Biochemist: The target is a prolyl 4-hydroxylase alpha subunit Fe(2+) 2OG dioxygenase domain-containing protein, or possibly one domain of it.

Its sequence is: MREILKKDIEIARESGIVTFDDGLEMGLHQIRYTAKEGEPAYSSPLWLHRDDEPLVFVHLFNLTENSLGGDNLIASDHKTITNLIRLTSPLETLLLTKKPYHAVTPLGSGDENPAYRDILLVTFMNK

The starting design, a 79-residue minibinder, is: SEEAREALRRLARLRRGSAREVIRAWAAFQAIEQDADDIDVEIPDDVRRNPPRRPARSVADAVDRLRRNGVVVLRPDDQ

Predicted complex (target, then binder):
Amino acid sequence: MREILKKDIEIARESGIVTFDDGLEMGLHQIRYTAKEGEPAYSSPLWLHRDDEPLVFVHLFNLTENSLGGDNLIASDHKTITNLIRLTSPLETLLLTKKPYHAVTPLGSGDENPAYRDILLVTFMNK
Amino acid sequence: SEEAREALRRLARLRRGSAREVIRAWAAFQAIEQDADDIDVEIPDDVRRNPPRRPARSVADAVDRLRRNGVVVLRPDDQ
């Protein structure tokens, strides 16, 4: 955990996208998406959007082998999709600014067992 | 909402099909969810699934990619 956050902070500092001052807030969110047979898991919004935070790190901690979906859609505007990105290996990280629109497709289970996608979301926001 | 549930299941069952297939399934679900005939989405011929997997090896490389594209995928150096 500490080494992940140190690297995130180093990238955030070198990027110049956020200002490192007393008003900078760093958010940490551990999230498990659980899909059951016939019951996909998803988060809102499912449509293309921009986050409020100027810089976001999505660290994958776990994706079970029976997982389906959970794809990141990247778009250049509110309707034009340019990339579809699926994080699959532990500690792969998706970094996002406010520049692209994005969405995440629902997570599904490929068999009768639950499927899990575990992420650590690290956000930076100037007050 | 039976139609929406079936569309969501179809979307969730797409394994690693083409990017176009995934995007169309997602748009179909969104149209149902929003009670619309369709969703205004464009899928250019050059849409890419999983951009190049070469990891950024340095902070400078990661920052450069992030500034150019607004999005980048990283892997840890410990492999």

How does it sit?

Structural biologist: All the structures and binding effects here are computed, not measured in a laboratory. The binder's first two helices cover a patch including target Pro40, Trp47 and Pro106, and a long loop follows the target's strand around Ile81. The third helix lies against target Ile11 and Glu14, and a short strand pairs with target Thr93 and Leu95.

Biochemist: Call the best design so far the parent. Would ordering it with replacements D40Q and V71M give me a better binder?

Structural biologist: No, an equivalent one is predicted. Neutral Gln40 gives up the binder loop's Asp40 salt bridge to target Lys79. In the strand, Met71 keeps valine's contact with target Ile74 but loses Leu96. Those losses appear tolerable, and the parent stays.

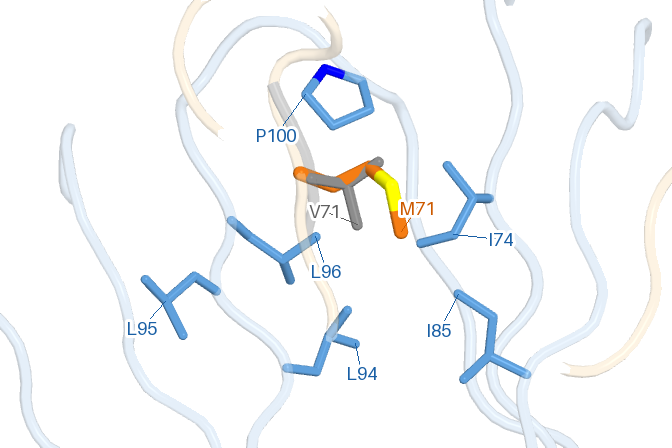
V71M near target Ile74 and Leu96, with the old side chain gray, the new one orange and target residues blue. Throughout, dashed lines are the polar contacts of just the one model drawn; the description keeps to bonds found in a majority of the models.

Biochemist: If the parent acquires R16I and I39F, which way does binding move?

Structural biologist: Probably nowhere; the prediction stays flat. Both are loop positions, and neither arginine nor isoleucine at 16 holds the target steadily. Phe39 loses the contact Ile39 makes with target Trp47, which therefore seems dispensable.

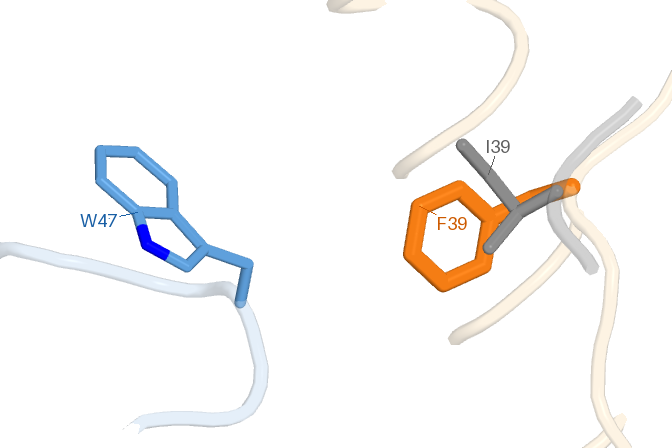
I39F beside target Trp47.

Biochemist: Pick the word for binding with L8F, P44A and Q79L: stronger or weaker?

Structural biologist: Stronger, as modelled, so this becomes the parent. In the first helix, Phe8 trades target Tyr42 for Leu107 and Gly108. Loop residue Ala44 has the backbone NH that proline lacks; it hydrogen-bonds with target Ile81 and rests against Thr82 instead of Thr80. At the binder's tail, Leu79 meets target Lys7 and Ile11, where glutamine had no steady partner. Any of these could contribute.

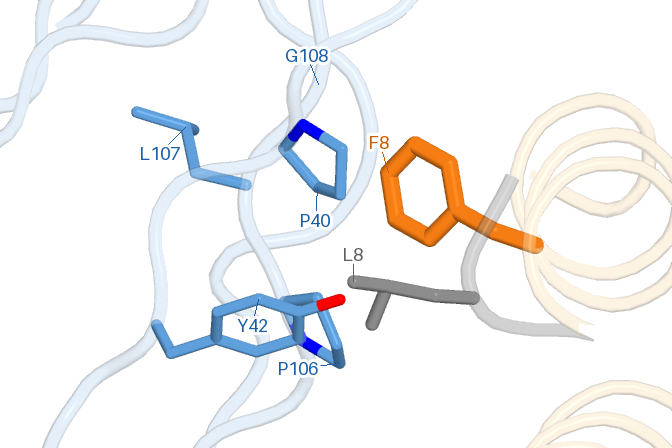
L8F among target Pro40, Tyr42, Pro106, Leu107 and Gly108.

Biochemist: Should I expect R48Y and L74H to boost binding?

Structural biologist: No, expect a decline. The backbone of loop residue Arg48 pairs with target Thr82 and Leu84, whereas Tyr48 makes no lasting contact. His74 preserves the strand's backbone pairing with target Thr93 and also touches Leu95. I suspect the loosened loop, though a polar histidine beside leucine may also be costly.

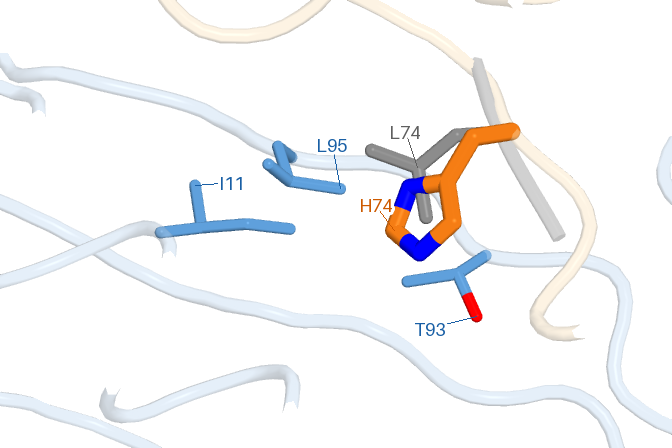
L74H with target Ile11, Thr93 and Leu95.

Biochemist: Give me a call on E33M and G70E: keep, cut, or indifferent?

Structural biologist: Indifferent; predicted binding is flat. Position 33, in the second helix, only grazes the target either way. Glu70, just before the strand, loses glycine's hydrogen bonds to target Thr97. New contacts elsewhere, including binder Leu66 with target Leu55, may compensate.

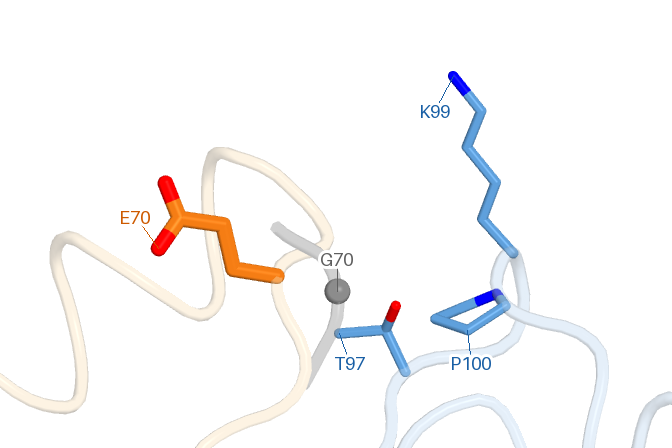
G70E near target Thr97, Lys99 and Pro100.

Biochemist: Would ordering N50S with L79Y get me a better binder?

Structural biologist: No, a worse one, by prediction. Ser50 keeps the loop's backbone pairing with target Leu84 but loses asparagine's hydrogen bond to the Arg86 backbone. Tyr79 leaves target Ile11, reaches Ile4 and His59, and hydrogen-bonds to Asp8. Meanwhile, binder Leu74 and Arg75 lose contacts, so accommodating the ring may disturb its neighbors.

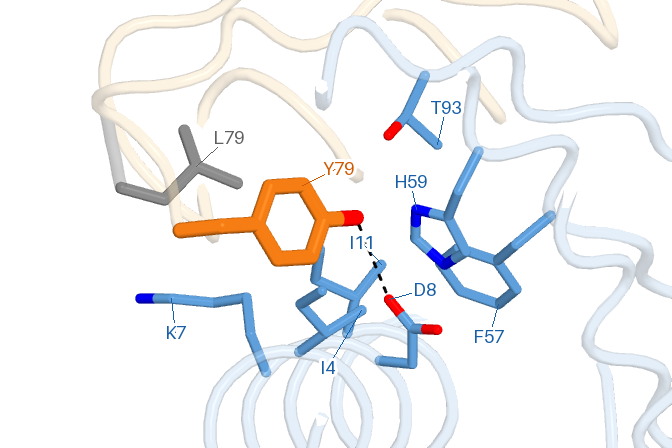
L79Y near target Ile4, Lys7, Asp8, Ile11 and His59, with the old binder laid onto the new pose.

Biochemist: Suppose the parent takes D46Q and V59R. Where does binding go?

Structural biologist: Downward, most likely. Loop position 46 just brushes target Thr82 before and after. In the third helix, Arg59 retains valine's contacts with target Glu10, Ile11 and Glu14 and adds salt bridges to both glutamates. The contacts don't readily explain the decline, although exposed salt bridges often barely repay the cost of displacing water.

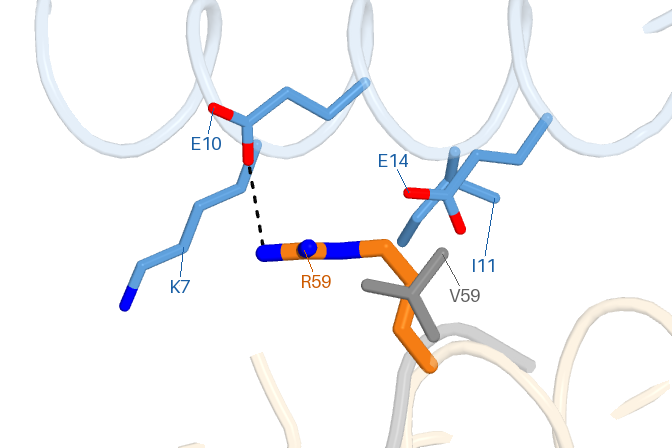
V59R against target Lys7, Glu10, Ile11 and Glu14.

Biochemist: Is the I23L, L79Y variant stronger or weaker?

Structural biologist: Weaker, in the model. Leu23, in the second helix, keeps target Ile81 and adds Leu73. Tyr79 again leaves target Ile11 for Ile4, Asp8 and His59, with the same losses at binder Leu74 and Arg75. That repetition casts suspicion on tyrosine, though it never appears alone.

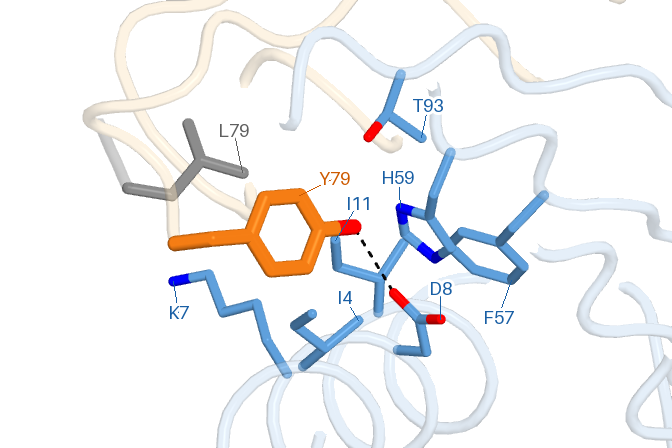
L79Y near target Ile4, Lys7, Asp8, Ile11 and His59, with the old binder superimposed on the new pose.

Biochemist: Is a boost likely from A12M and L66R?

Structural biologist: No, a decline is expected. Met12, in the first helix, adds target Gly69 to alanine's contact with Leu68. But Leu66, in the third helix, nestles against target Ile17, Leu95 and Thr97, and Arg66 abandons them, merely skimming Lys98. A charged side chain probably suits that largely hydrophobic patch poorly.

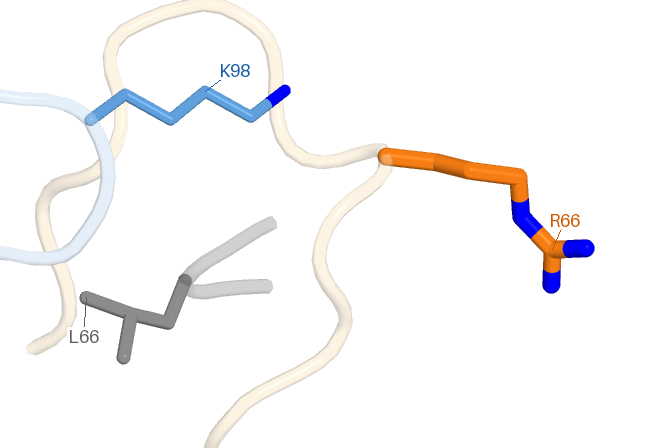
L66R near target Lys98, with the old binder laid onto the new pose.

Biochemist: Keep, cut, or indifferent on R5E and R15L?

Structural biologist: Indifferent; computed binding is level. Position 5, in the first helix, contributes little contact either way. Loop residue Leu15 removes arginine's positive charge near target Arg86 and touches Leu68 and Gly69, but forfeits a hydrogen bond to the Ser67 backbone. Those effects may cancel.

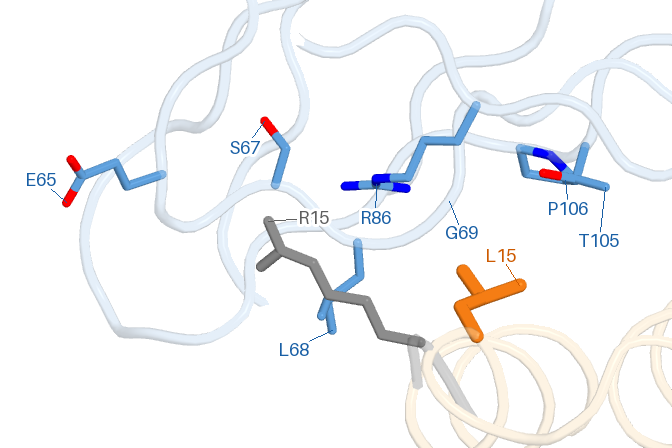
R15L near target Ser67, Leu68, Gly69 and Arg86.

Biochemist: Would I get a better binder by ordering L66A and R75E?

Structural biologist: No, the prediction is a worse one. Ala66 still touches target Leu95 and makes a backbone hydrogen bond to Thr97, but no longer reaches Ile17. Just past the strand, Glu75 loses arginine's hydrogen bond to the target's Pro90 backbone and puts negative charge beside Glu92. Both an underfilled patch and repulsion are plausible causes.

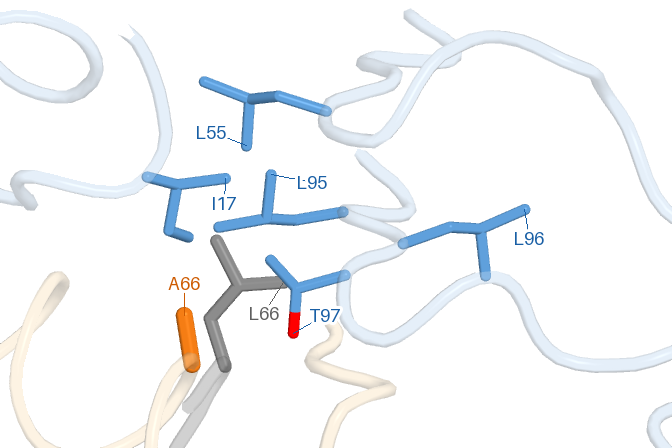
L66A facing target Ile17, Leu95 and Thr97.

Biochemist: If the parent gains E33L and A62I, which direction does binding take?

Structural biologist: Upward, most likely, and this is the new parent. Leu33 remains peripheral, glancing off target Leu46. In the third helix, Ile62 reaches target Ile11, where alanine had no steady contact. Burying that hydrophobic surface could explain the gain, but binder Arg53 also acquires a salt bridge to target Glu92, and neither replacement is isolated.

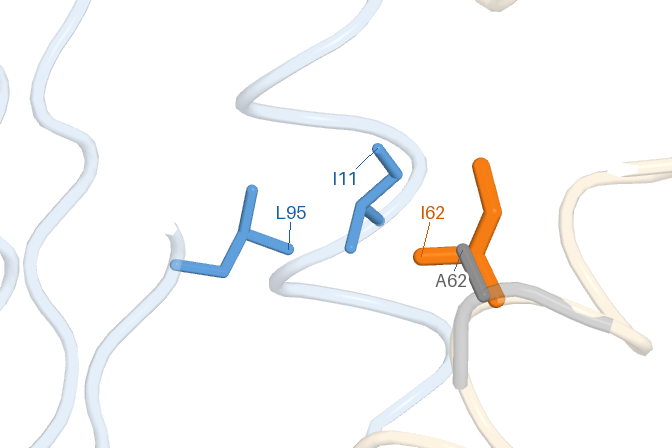
A62I beside target Ile11 and Leu95.

Biochemist: Stronger or weaker with R15G and F29M?

Structural biologist: Neither; they are predicted about equal. Gly15 only brushes target Leu68, which arginine now rests against. In the second helix, Met29 keeps target Pro106 but loses phenylalanine's contact with Tyr42. Position 15 again seems permissive, and a ring at 29 appears optional.

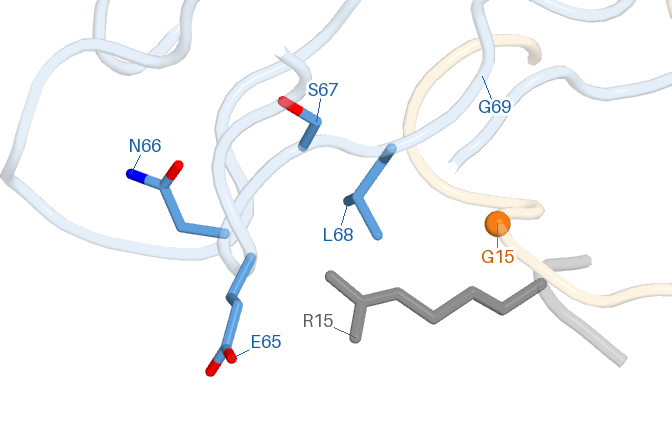
R15G near target Ser67, Leu68 and Gly69.

Biochemist: Should G70D with V71R boost binding?

Structural biologist: No, expect it to fall. Asp70 keeps the backbone pairing with target Thr97 and adds contacts with Lys99 and Pro100. Arg71 keeps target Ile74 but loses Leu96, as methionine did without apparent cost. Introducing charge beside those hydrophobic residues may be the difference, though aspartate could also strain a backbone suited to glycine.

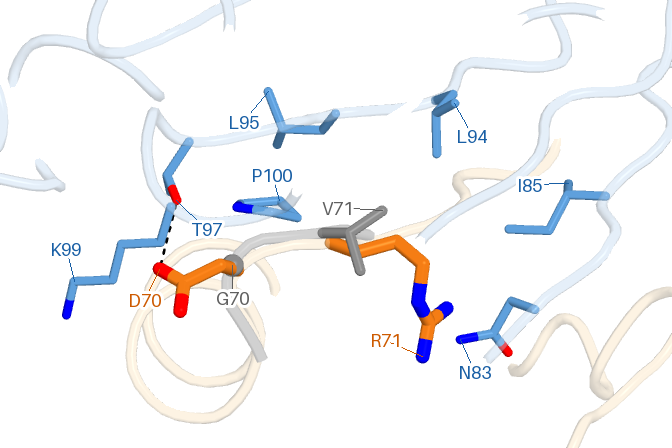
G70D and V71R near target Leu95, Thr97, Lys99 and Pro100.

Biochemist: What's your call on P76A and L79E?

Structural biologist: Cut; predicted binding worsens. In the tail, Ala76 keeps target Leu91 but loses proline's contact with Glu92. Glu79 hardly reaches target Lys7, which leucine lies against, so the opposite charges yield no salt bridge. The tail probably benefits from nonpolar contact and perhaps from proline's rigidity.

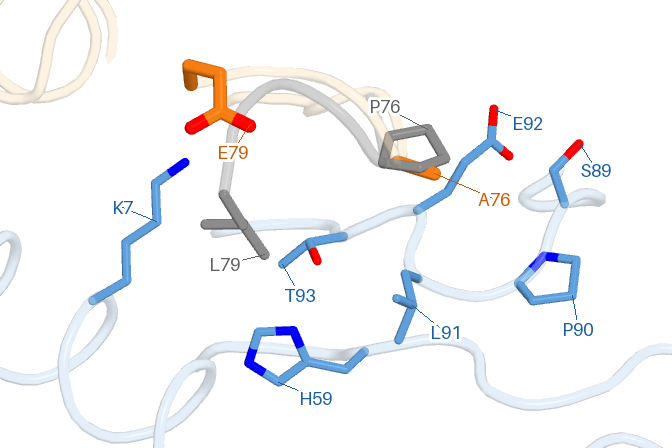
P76A and L79E near target Lys7, Leu91 and Glu92.

Biochemist: Would ordering V47Y and V73T improve my binder?

Structural biologist: No, it is modelled as worse. Loop residue Tyr47 spreads beyond valine's partner, target Thr82, to Ile81, Asn83 and Leu84, while binder Arg49 loses its salt bridge to target Asp71. In the strand, Thr73 swaps a methyl for a hydroxyl and loosens valine's contact with target Ile85. Either crowding or added polarity could be responsible.

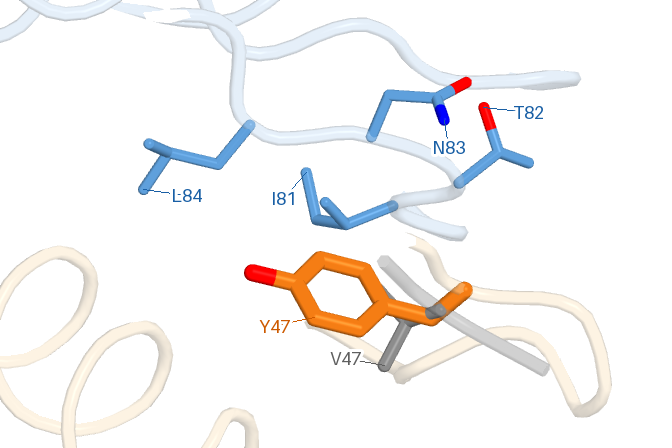
V47Y along target Ile81, Thr82, Asn83 and Leu84.

Biochemist: Imagine the parent with A19I and V59E. Which way does binding move?

Structural biologist: Most likely down. Ile19, in the second helix, makes firmer contact with target Leu84 than alanine does. Glu59 forms a salt bridge with target Lys7, but sits near the like-charged Glu10 and loses valine's contacts, including Ile11. Both charges at 59 now accompany predicted declines, suggesting a preference for a compact nonpolar residue.

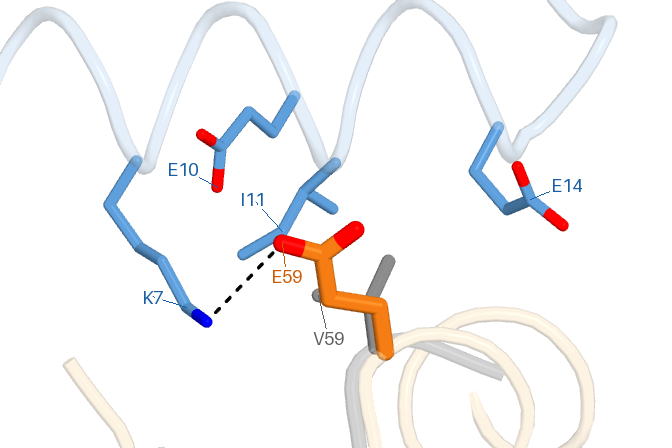
V59E facing target Lys7, Glu10, Ile11 and Glu14.

Biochemist: And F8L with A12L: stronger or weaker?

Structural biologist: Stronger, by prediction, so both carry forward. Restored Leu8 keeps target Pro40 and Pro106 while releasing Leu107 and Gly108. Leu12 contacts target Leu68, as alanine does. It may bury more surface, but the contacts alone don't explain the gain. Evidently phenylalanine at 8 is not required.

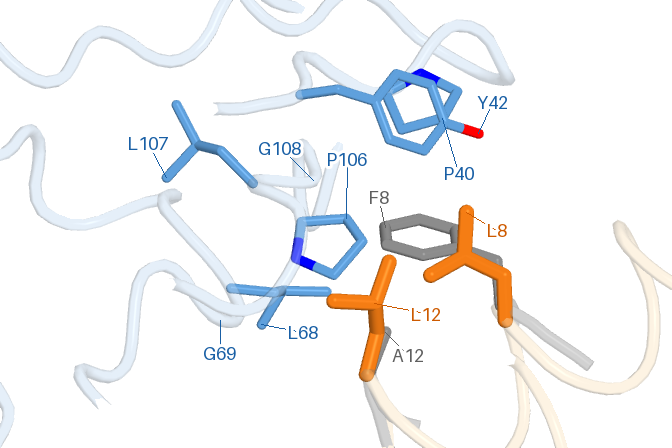
F8L and A12L near target Pro40, Leu68, Pro106, Leu107 and Gly108.

Biochemist: Which design is best overall?

Structural biologist: That last variant, which carries A12L, E33L, P44A, A62I and Q79L relative to the start. It is predicted to be far better than the starting design, with a confidently modelled interface.

Its sequence is: SEEAREALRRLLRLRRGSAREVIRAWAAFQAILQDADDIDVEIADDVRRNPPRRPARSVADIVDRLRRNGVVVLRPDDL

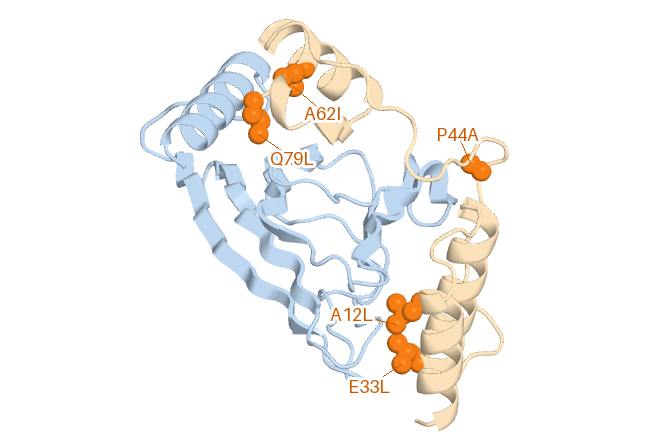
The final complex, with the target pale blue, the binder pale orange and side chains that differ from the start as orange spheres.

Biochemist: So what does this target want from a binder?

Structural biologist: The predictions favor hydrophobic contact supported by backbone pairing, though grouped replacements leave individual credit uncertain. In the binder's third helix, they favor compact Val59 and branched Ile62 against target Ile11, with Leu66 covering target Ile17 and Leu95. The strand does well with valines at 71 and 73, followed by Pro76 and Leu79 in the tail.

At the other end, binder Leu8 and Leu12 meet target Pro106 and Leu68. The large ring of binder Trp26 covers target Leu73 and Thr105, though it is never varied. Binder Glu42, Ala44, Arg48 and Asn50 supply backbone hydrogen bonds along target Lys79 to Leu84, so that loop's shape seems worth preserving.

Binder positions 5, 15, 16, 39 and 40 look tolerant. The predictions argue against charge at 59, 66 or 71, shrinking Leu66, acid at 75, a polar residue at 73, glutamate at 79, and tyrosine at 47, 48 or 79. Extra contacts or salt bridges alone are no guarantee of better predicted binding.